The target, a serine protease from Rhodosalinus halophilus (possibly a single domain of it): MADPAVRAAVGRVNLAGYRSRTLCSGALVAPDLVLTAAHCVTAPDGTPLPLDDIHFVAGWDRGAHQGHGRAAAVTLHPDWAGTERGEVVSDLALIRLKAPLPQAPLATAPPAPEPVPRALAGYAATRPHSASARHPCDETARVGRYLVLACPAEGGLSGGPVLEHGPDRWRVVGVIAGGSSDMATPQTHAAGLGRAILRLIPSVGGRD

The starting minibinder, 74 residues long: QEEKEFRKEDGGAVERAFRHGDLFFLIYPKNGQYTLKVRFPDGDSIVFIFRDEEAALREVSRQIREDIEEEQEQ

In silico complex, binder last:
Amino acid sequence: MADPAVRAAVGRVNLAGYRSRTLCSGALVAPDLVLTAAHCVTAPDGTPLPLDDIHFVAGWDRGAHQGHGRAAAVTLHPDWAGTERGEVVSDLALIRLKAPLPQAPLATAPPAPEPVPRALAGYAATRPHSASARHPCDETARVGRYLVLACPAEGGLSGGPVLEHGPDRWRVVGVIAGGSSDMATPQTHAAGLGRAILRLIPSVGGRD
Amino acid sequence: QEEKEFRKEDGGAVERAFRHGDLFFLIYPKNGQYTLKVRFPDGDSIVFIFRDEEAALREVSRQIREDIEEEQEQ
């Protein structure tokens, strides 16, 4: 991703203690608030992971980082029921950090009603030490807040932002949940941001 | 509008429910941590996970203050 604001705010969601069984990504959306996927911070049955195990490392690049935060609290979409029964539209979480990070957070918004081109960012399992970006990722389908994008899914990108370019900057409009890496029909499945999560994220400027 | 607390007799000191207008809160311990469920006036809900009950209670206070401020701005 060429945009330095996105690169600075996107990070790894790491689980301490036992080395993560799932590599995930996330994005700073307020100085002490990280947006990620619910499946990144819960066990497969939906049980929240211990807060002491949850870390966010912003701007990770080959062992260096621009900021490191530890979880003080987690917020889950109320309908999240774990990977066995959970739905993409509820695969949303916020990590409240114990202290703010110095990076500028990304603005958030609901996804535009039009199927505008999107971008994805995060830490792919194939390149876990440097941020990756995909753009453009055309929206090929939508059902409510369920977004389907024409980009291959990769392990590790889960929890990373779905981005939309507004008039003057990228805004986070969703969270990567999963998808298919099938070369014939590459797909990323993502949860669009809605009222339940957005009410908890400070807005920049006026109301949407 | 005033905060009201309801404590369940059979739950003892571990479950707490609060009501402020159409805001509803439930705090209970789970898996060594505390869960706070919030139901907003528009029917949306959110689940928070905190290390301790004090942190959950601070969030209840914050949500009530924010709700009062929004009503005054309307």

The site centred on a target β-strand, where binder Val47 and Ile49 made backbone hydrogen bonds to target Leu76 and Val74. Alongside, binder Ile46 and Phe48 covered target Thr75 and Leu200. At one end, binder Asp42 and Asp44 formed salt bridges with Arg195 and Arg199 on a target helix; at the other, binder Gln33 and Arg51 met target Leu51.

All structures and outcomes here were computed, and none was measured in an experiment.

## Variant 1: Ile46→Thr

Binder Ile46, on the pairing strand, lay against target Thr75 and Leu200. Swapping it for threonine was predicted to be harmless, and the starting design remained the reference, the best so far. Thr46 touched only Leu200, which binder Phe48 no longer reached, but the thinner packing had no evident cost.

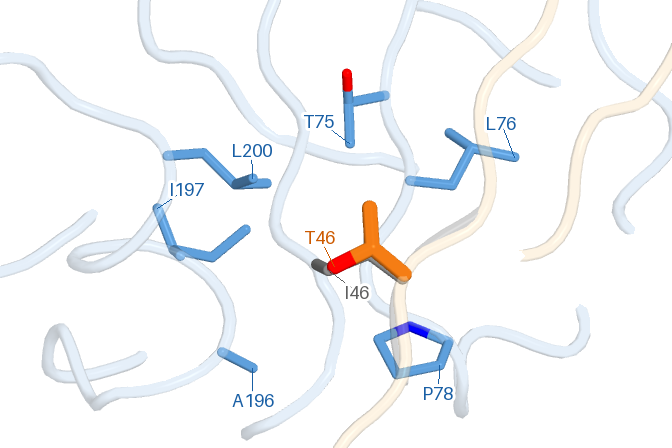
Ile46→Thr near target Thr75 and Leu200, with the old side chain gray, the new one orange and target residues blue. Here and below, any dashes link polar atoms that lie close in one sampled model; only those that persist from model to model count as bonds in the text.

## Variant 2: Ile46→Val

The same isoleucine over target Thr75 and Leu200 was shortened to valine. Predicted binding was stronger, and this became the reference. Val46 kept both contacts and added target Ala196, suggesting that a compact hydrophobic side chain fitted better against the helix.

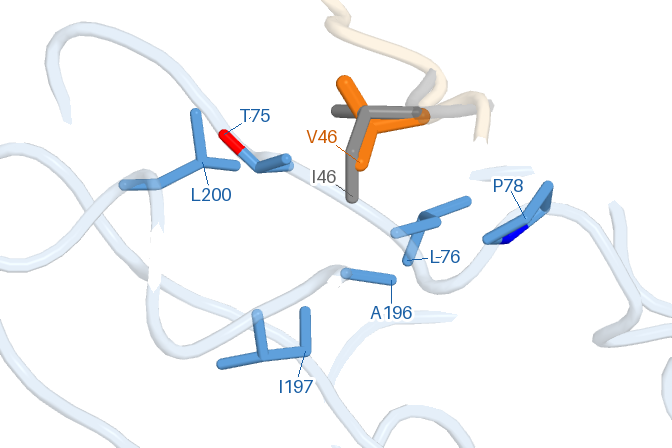
Ile46→Val beside target Thr75, Ala196 and Leu200.

## Variant 3: Ser45→Val

Binder Ser45, one step back along the strand, only grazed target Pro78 and Ala196. Valine ranked worse and was dropped. It packed against Pro78, but binder Val46 lost target Thr75, so the branched side chain may have unsettled its neighbour.

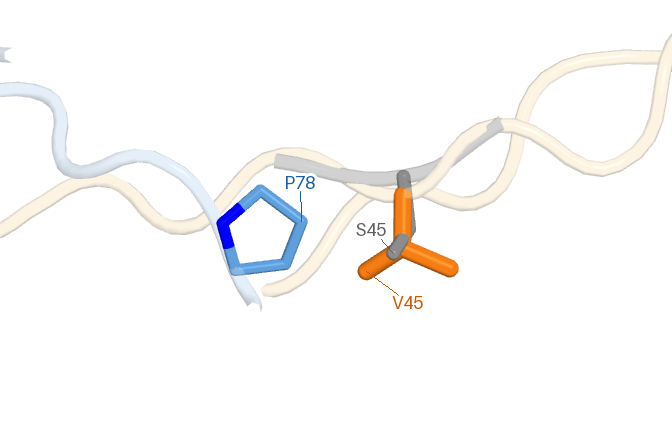
Ser45→Val next to target Pro78.

## Variant 4: Gln33→Phe, Phe48→Gly, Arg51→Phe

Binder Gln33 and Arg51 rested on target Leu51, the glutamine also hydrogen-bonding to its backbone, while binder Phe48 covered target Thr75 and Leu200. The predicted effect was strongly negative, and the reference stood. The binder could not be placed reliably. Losing the hydrogen bond, or leaving a cavity and a flexible glycine in the strand, could have contributed, but the mutations were not separated.

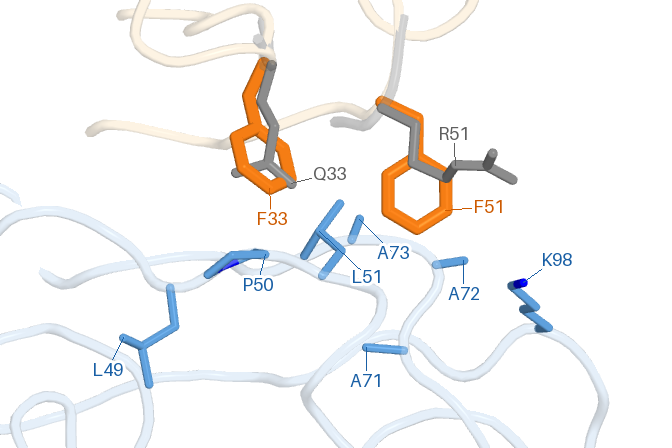
Arg51→Phe and Gln33→Phe, overlaid on the reference pose near target Leu51, Ala72 and Lys98.

## Variant 5: Phe40→Trp, Asp44→Glu, Phe48→Met

Binder Phe40, on the adjacent strand, leaned on target Arg199; Asp44 paired with target Arg195 and Arg199; and Phe48 lay over target Thr75 and Leu200. Together the mutations were predicted to improve binding, and all joined Val46 in the new reference.

Trp40 reached Leu200 as well as Arg199, Glu44 traded the salt bridges for packing on Arg195 and Ala196, and Met48 kept the phenylalanine's partners. A better fit along the target helix was plausible, though no single mutation could take the credit.

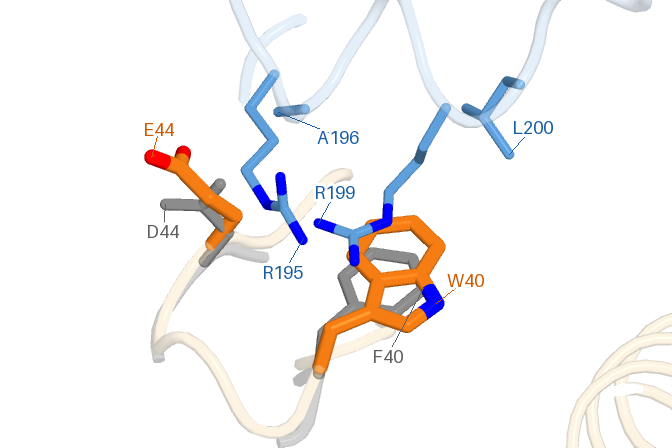
Asp44→Glu and Phe40→Trp with target Arg195, Ala196, Arg199 and Leu200.

## Variant 6: Glu59→Asp

Glu59 sat in the binder's helix, without lasting contact with the target. Aspartate was predicted to impair binding and was not kept. It made no steady contact either, so the interface offered no explanation; aspartate's lower helix propensity was one possibility.

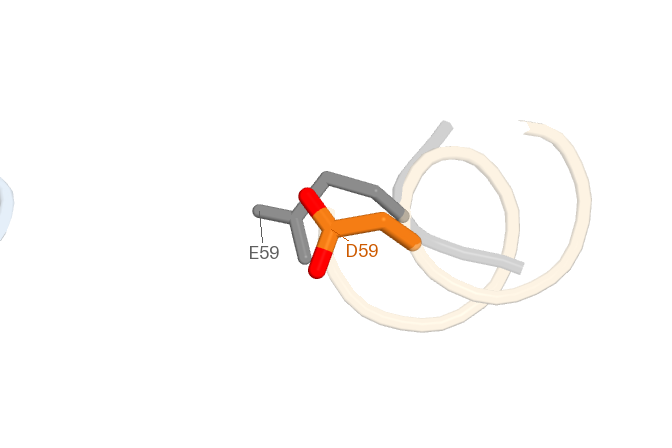
Glu59→Asp, with no target residue near enough to show.

## Variant 7: Asp42→Asn, Val46→Phe, Val47→Ile

From a binder loop, Asp42 bridged to target Arg195 and Arg199. Binder Val46 nestled among target Thr75, Ala196 and Leu200, and Val47 paired with target Leu76 and touched Pro78. This variant ranked far worse and was discarded.

Asn42 scarcely reached Arg199, and binder Glu44 lost Arg195. Ile47 kept the backbone bond, while Phe46 spread onto target Pro78 and Ile197. The missing charge, crowding at position 46, or both may have outweighed that extra packing.

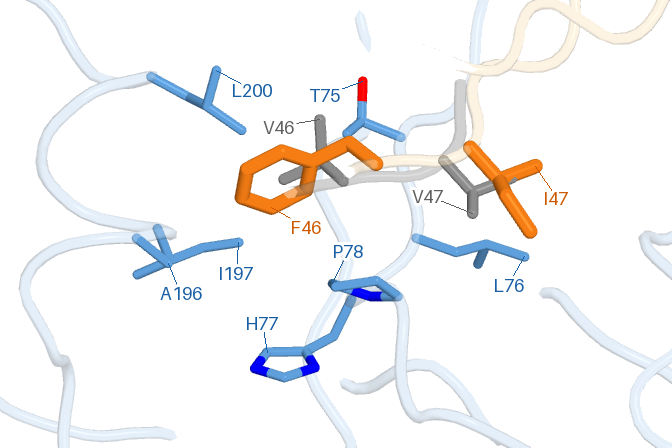
Val46→Phe and Val47→Ile among target Thr75, Leu76, Pro78, Ile197 and Leu200.

## Variant 8: Thr35→Ala

Binder Thr35, on the same strand as Trp40, had no regular partner on the target. Alanine left predicted binding about the same, and the reference was retained. Ala35 also stayed clear of the target; binder Lys30 and Asn31 picked up target Pro48 and Thr47, respectively, without apparent benefit.

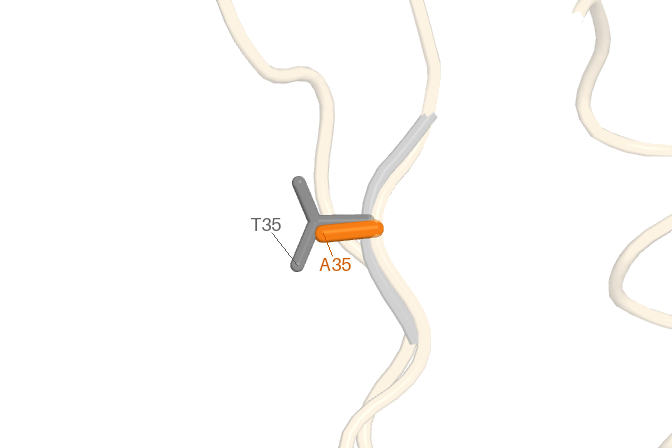
Thr35→Ala, with no target residue within drawing distance.

## Variant 9: Trp40→Gln

The ring of binder Trp40 lay across target Arg199 and Leu200. With glutamine, predicted binding was much weaker, so tryptophan stayed. Gln40 still touched Arg199 and even hydrogen-bonded to it, but it missed Leu200, and binder Glu44 slipped off target Arg195. A hydrogen bond apparently could not replace a broad aromatic face against the arginine.

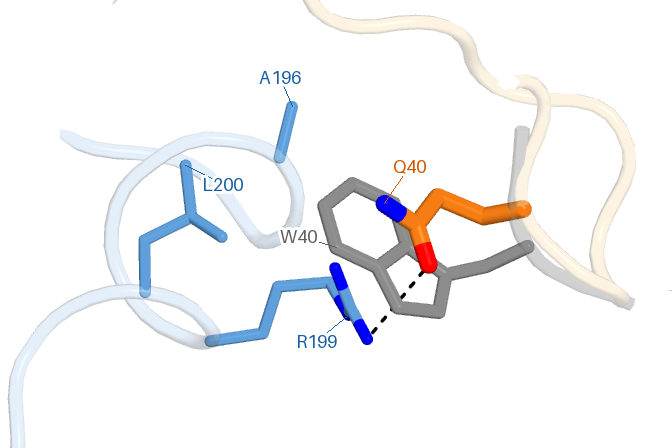
Trp40→Gln facing target Ala196, Arg199 and Leu200.

## Variant 10: Ser45→Ala, Met48→Ile, Phe50→His

Along the binder's pairing strand, Ser45 brushed target Pro78 and Ala196, Met48 spanned target Thr75 and Leu200, and Phe50 sat on target Ala73. The combination was predicted to be harmful and was set aside.

Ile48 fell short of Leu200, His50 only skimmed target Leu51, Ala72 and Ala73, and binder Glu44 lost target Arg195. Ala45 settled on Pro78 and binder Arg51 hydrogen-bonded to the backbone of target Ala71, but reduced hydrophobic cover probably mattered more.

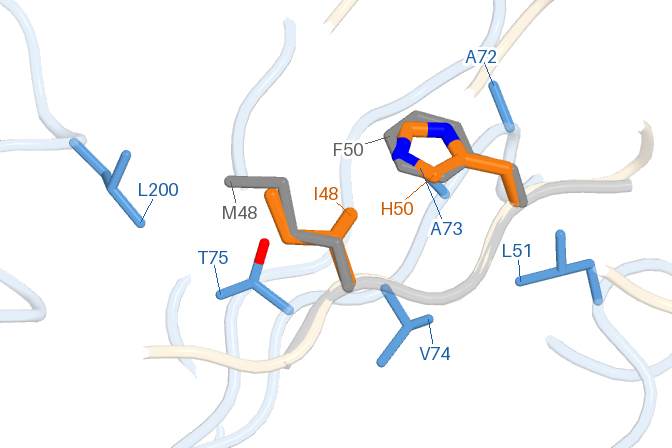
Met48→Ile and Phe50→His near target Ala73, Thr75 and Leu200.

## Variant 11: Met48→Ile, Glu59→Asp, Gln63→His

Binder Met48 contacted target Thr75 and Leu200; in the binder's helix, Glu59 had no steady partner and Gln63 just reached Leu200. The predicted effect was negative, leaving the reference in place.

Ile48 again lost Leu200, and His63 remained marginal. Binder Gln33 stopped packing on target Leu51, as did Glu44 on target Arg195 and Ala196. Because Glu59→Asp had ranked worse alone, the isoleucine could not be singled out.

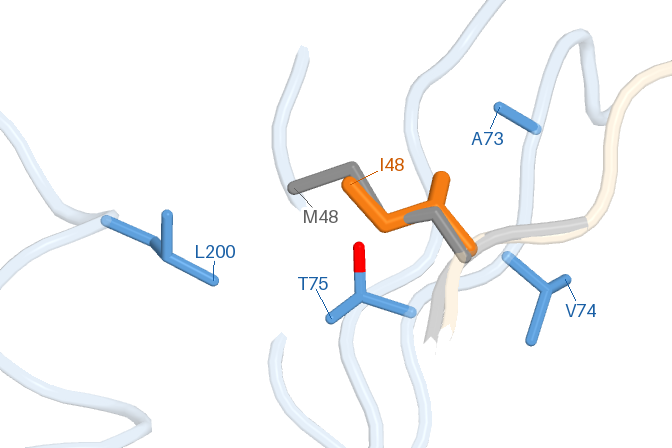
Met48→Ile beside target Val74, Thr75 and Leu200.

## Variant 12: Asp42→Lys, Ser45→Tyr, Arg51→Tyr

Binder Asp42 paired with target Arg195 and Arg199, and Ser45 lay at the edge of target Pro78 and Ala196. Binder Arg51 touched target Leu51 and formed a salt bridge with Asp52, close to the like-charged Lys98. The mutations were predicted to impair binding severely, and none was kept.

Tyr45 packed against Pro78, and Tyr51 made broad contact, including hydrogen bonds to target Asp52 and the Ala71 backbone. Lys42, however, disengaged, and binder Glu44 and Val46 lost Ala196. Reversing the charge opposite the arginines was the likeliest cause.

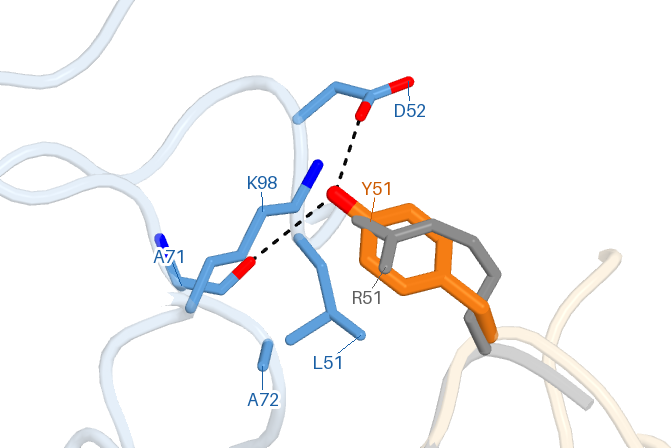
Arg51→Tyr among target Leu51, Asp52, Ala71 and Lys98.

## Variant 13: Ser45→Ala

Binder Ser45, in glancing contact with target Pro78 and Ala196, was now changed to alanine alone. The predicted effect was neutral, and serine was retained. Ala45 rested on Pro78, and binder Arg51 gained a hydrogen bond to the target Ala71 backbone. This pointed to positions 48 and 50 as the likelier source of the loss in variant 10.

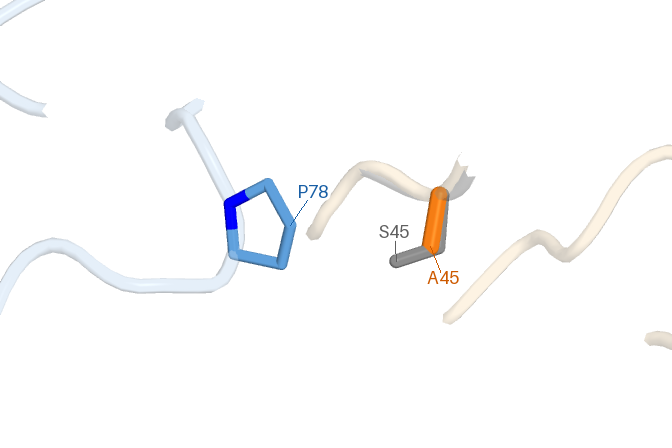
Ser45→Ala alongside target Pro78.

## Variant 14: Trp40→Phe

Binder Trp40, lying on target Arg199 and Leu200, was returned to phenylalanine. The variant ranked about level with the reference, which kept tryptophan. Phe40 touched only Arg199, so an aromatic ring there seemed to matter more than reaching Leu200. By inference, the gain in variant 5 owed more to Glu44, Met48 or both.

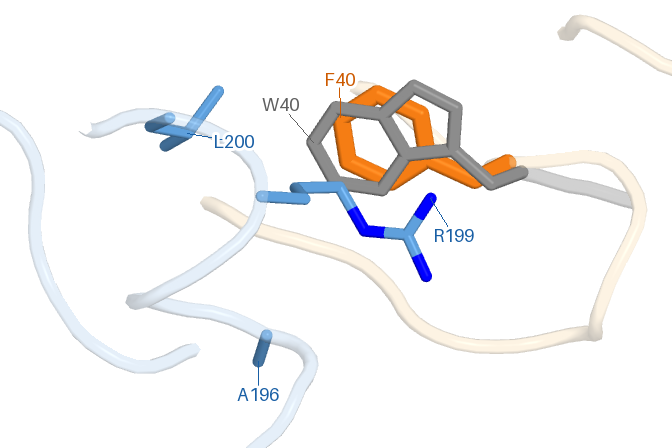
Trp40→Phe by target Arg199 and Leu200.

## Variant 15: Asp42→Ser, Glu44→Lys, Phe50→Trp

Binder Asp42 engaged target Arg195 and Arg199, Glu44 lay along target Arg195 and Ala196, and Phe50 covered target Ala73. Predicted binding was far weaker, and the variant was dropped. No trustworthy pose emerged. Turning an acidic patch positive beside the arginines was a plausible cause, although the bulkier Trp50 could have contributed.

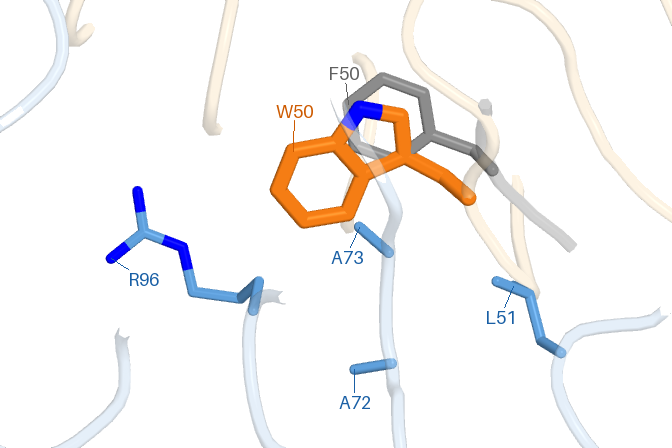
Phe50→Trp near target Leu51, Ala73 and Arg96.

## Variant 16: Arg51→Ala

From its loop, binder Arg51 contacted target Leu51 and paired with Asp52, near Lys98. Trimming it to alanine was predicted to be harmless, and the reference did not change. Ala51 merely brushed target Leu51 and Ala72. Perhaps the salt bridge was worth little, or its loss was offset by relief of repulsion from Lys98.

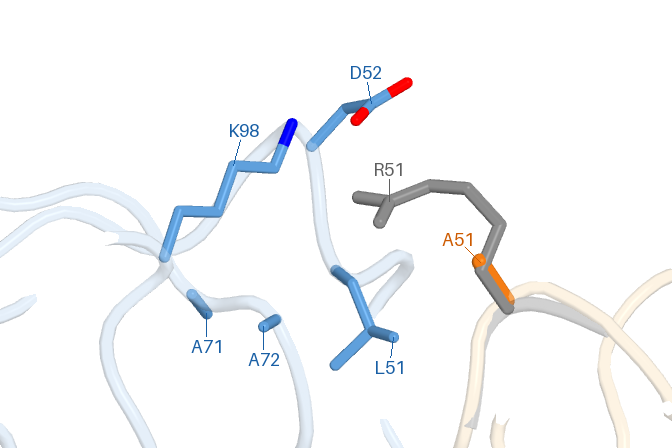
Arg51→Ala with target Leu51, Asp52 and Lys98.

## Variant 17: Asn31→Tyr, Trp40→Met, Asp42→His

Asn31, in a binder loop, hardly met target Thr47; Trp40 covered target Arg199 and Leu200; and Asp42 bridged to target Arg195 and Arg199. The variant ranked much worse and was not carried forward. Its placement was too uncertain to read contacts from. Removing both the ring and the acid beside Arg199 probably hurt, though a role for Tyr31 could not be excluded.

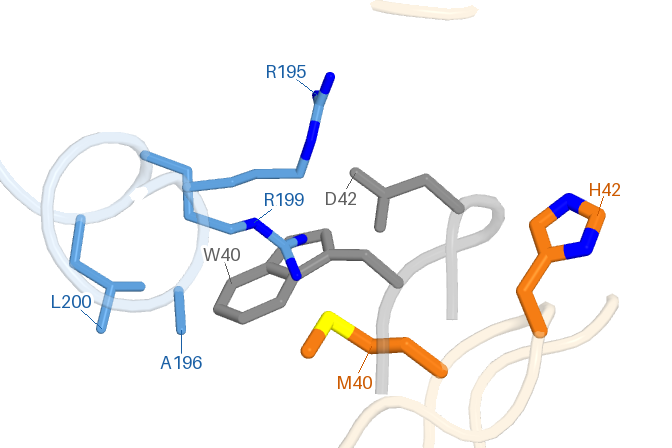
Trp40→Met and Asp42→His near target Arg195, Arg199 and Leu200.

## The best design

Variant 5 was best overall, carrying Phe40→Trp, Asp44→Glu, Ile46→Val and Phe48→Met. It ranked better than the start, and its interface was confidently predicted.

Its sequence: QEEKEFRKEDGGAVERAFRHGDLFFLIYPKNGQYTLKVRWPDGESVVMIFRDEEAALREVSRQIREDIEEEQEQ

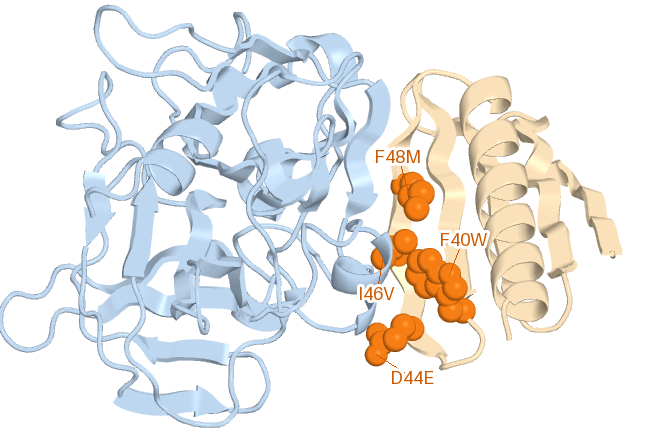
The final complex, with the target pale blue, the binder pale orange and side chains that differ from the start as orange spheres.

## What this target wants

The predictions favoured a binder strand paired through positions 47 and 49 with target Leu76 and Val74, with hydrophobic side chains over target Thr75 and Leu200. Valine did best at binder position 46, and the best design had methionine at 48 and phenylalanine at 50, though neither was tested alone. Facing target Arg195 and Arg199, they favoured an aromatic ring at binder position 40 and acidic residues at 42 and 44. Every variant lacking Asp42 ranked far worse, although each carried other mutations.

Binder positions 35, 45 and 51 tolerated alanine, and extra contacts did not by themselves mean stronger predicted binding. The predictions argued against glutamine at 40, valine at 45 and aspartate at 59 and, less directly, against glycine or isoleucine at 48 and positive charge opposite the target's arginines.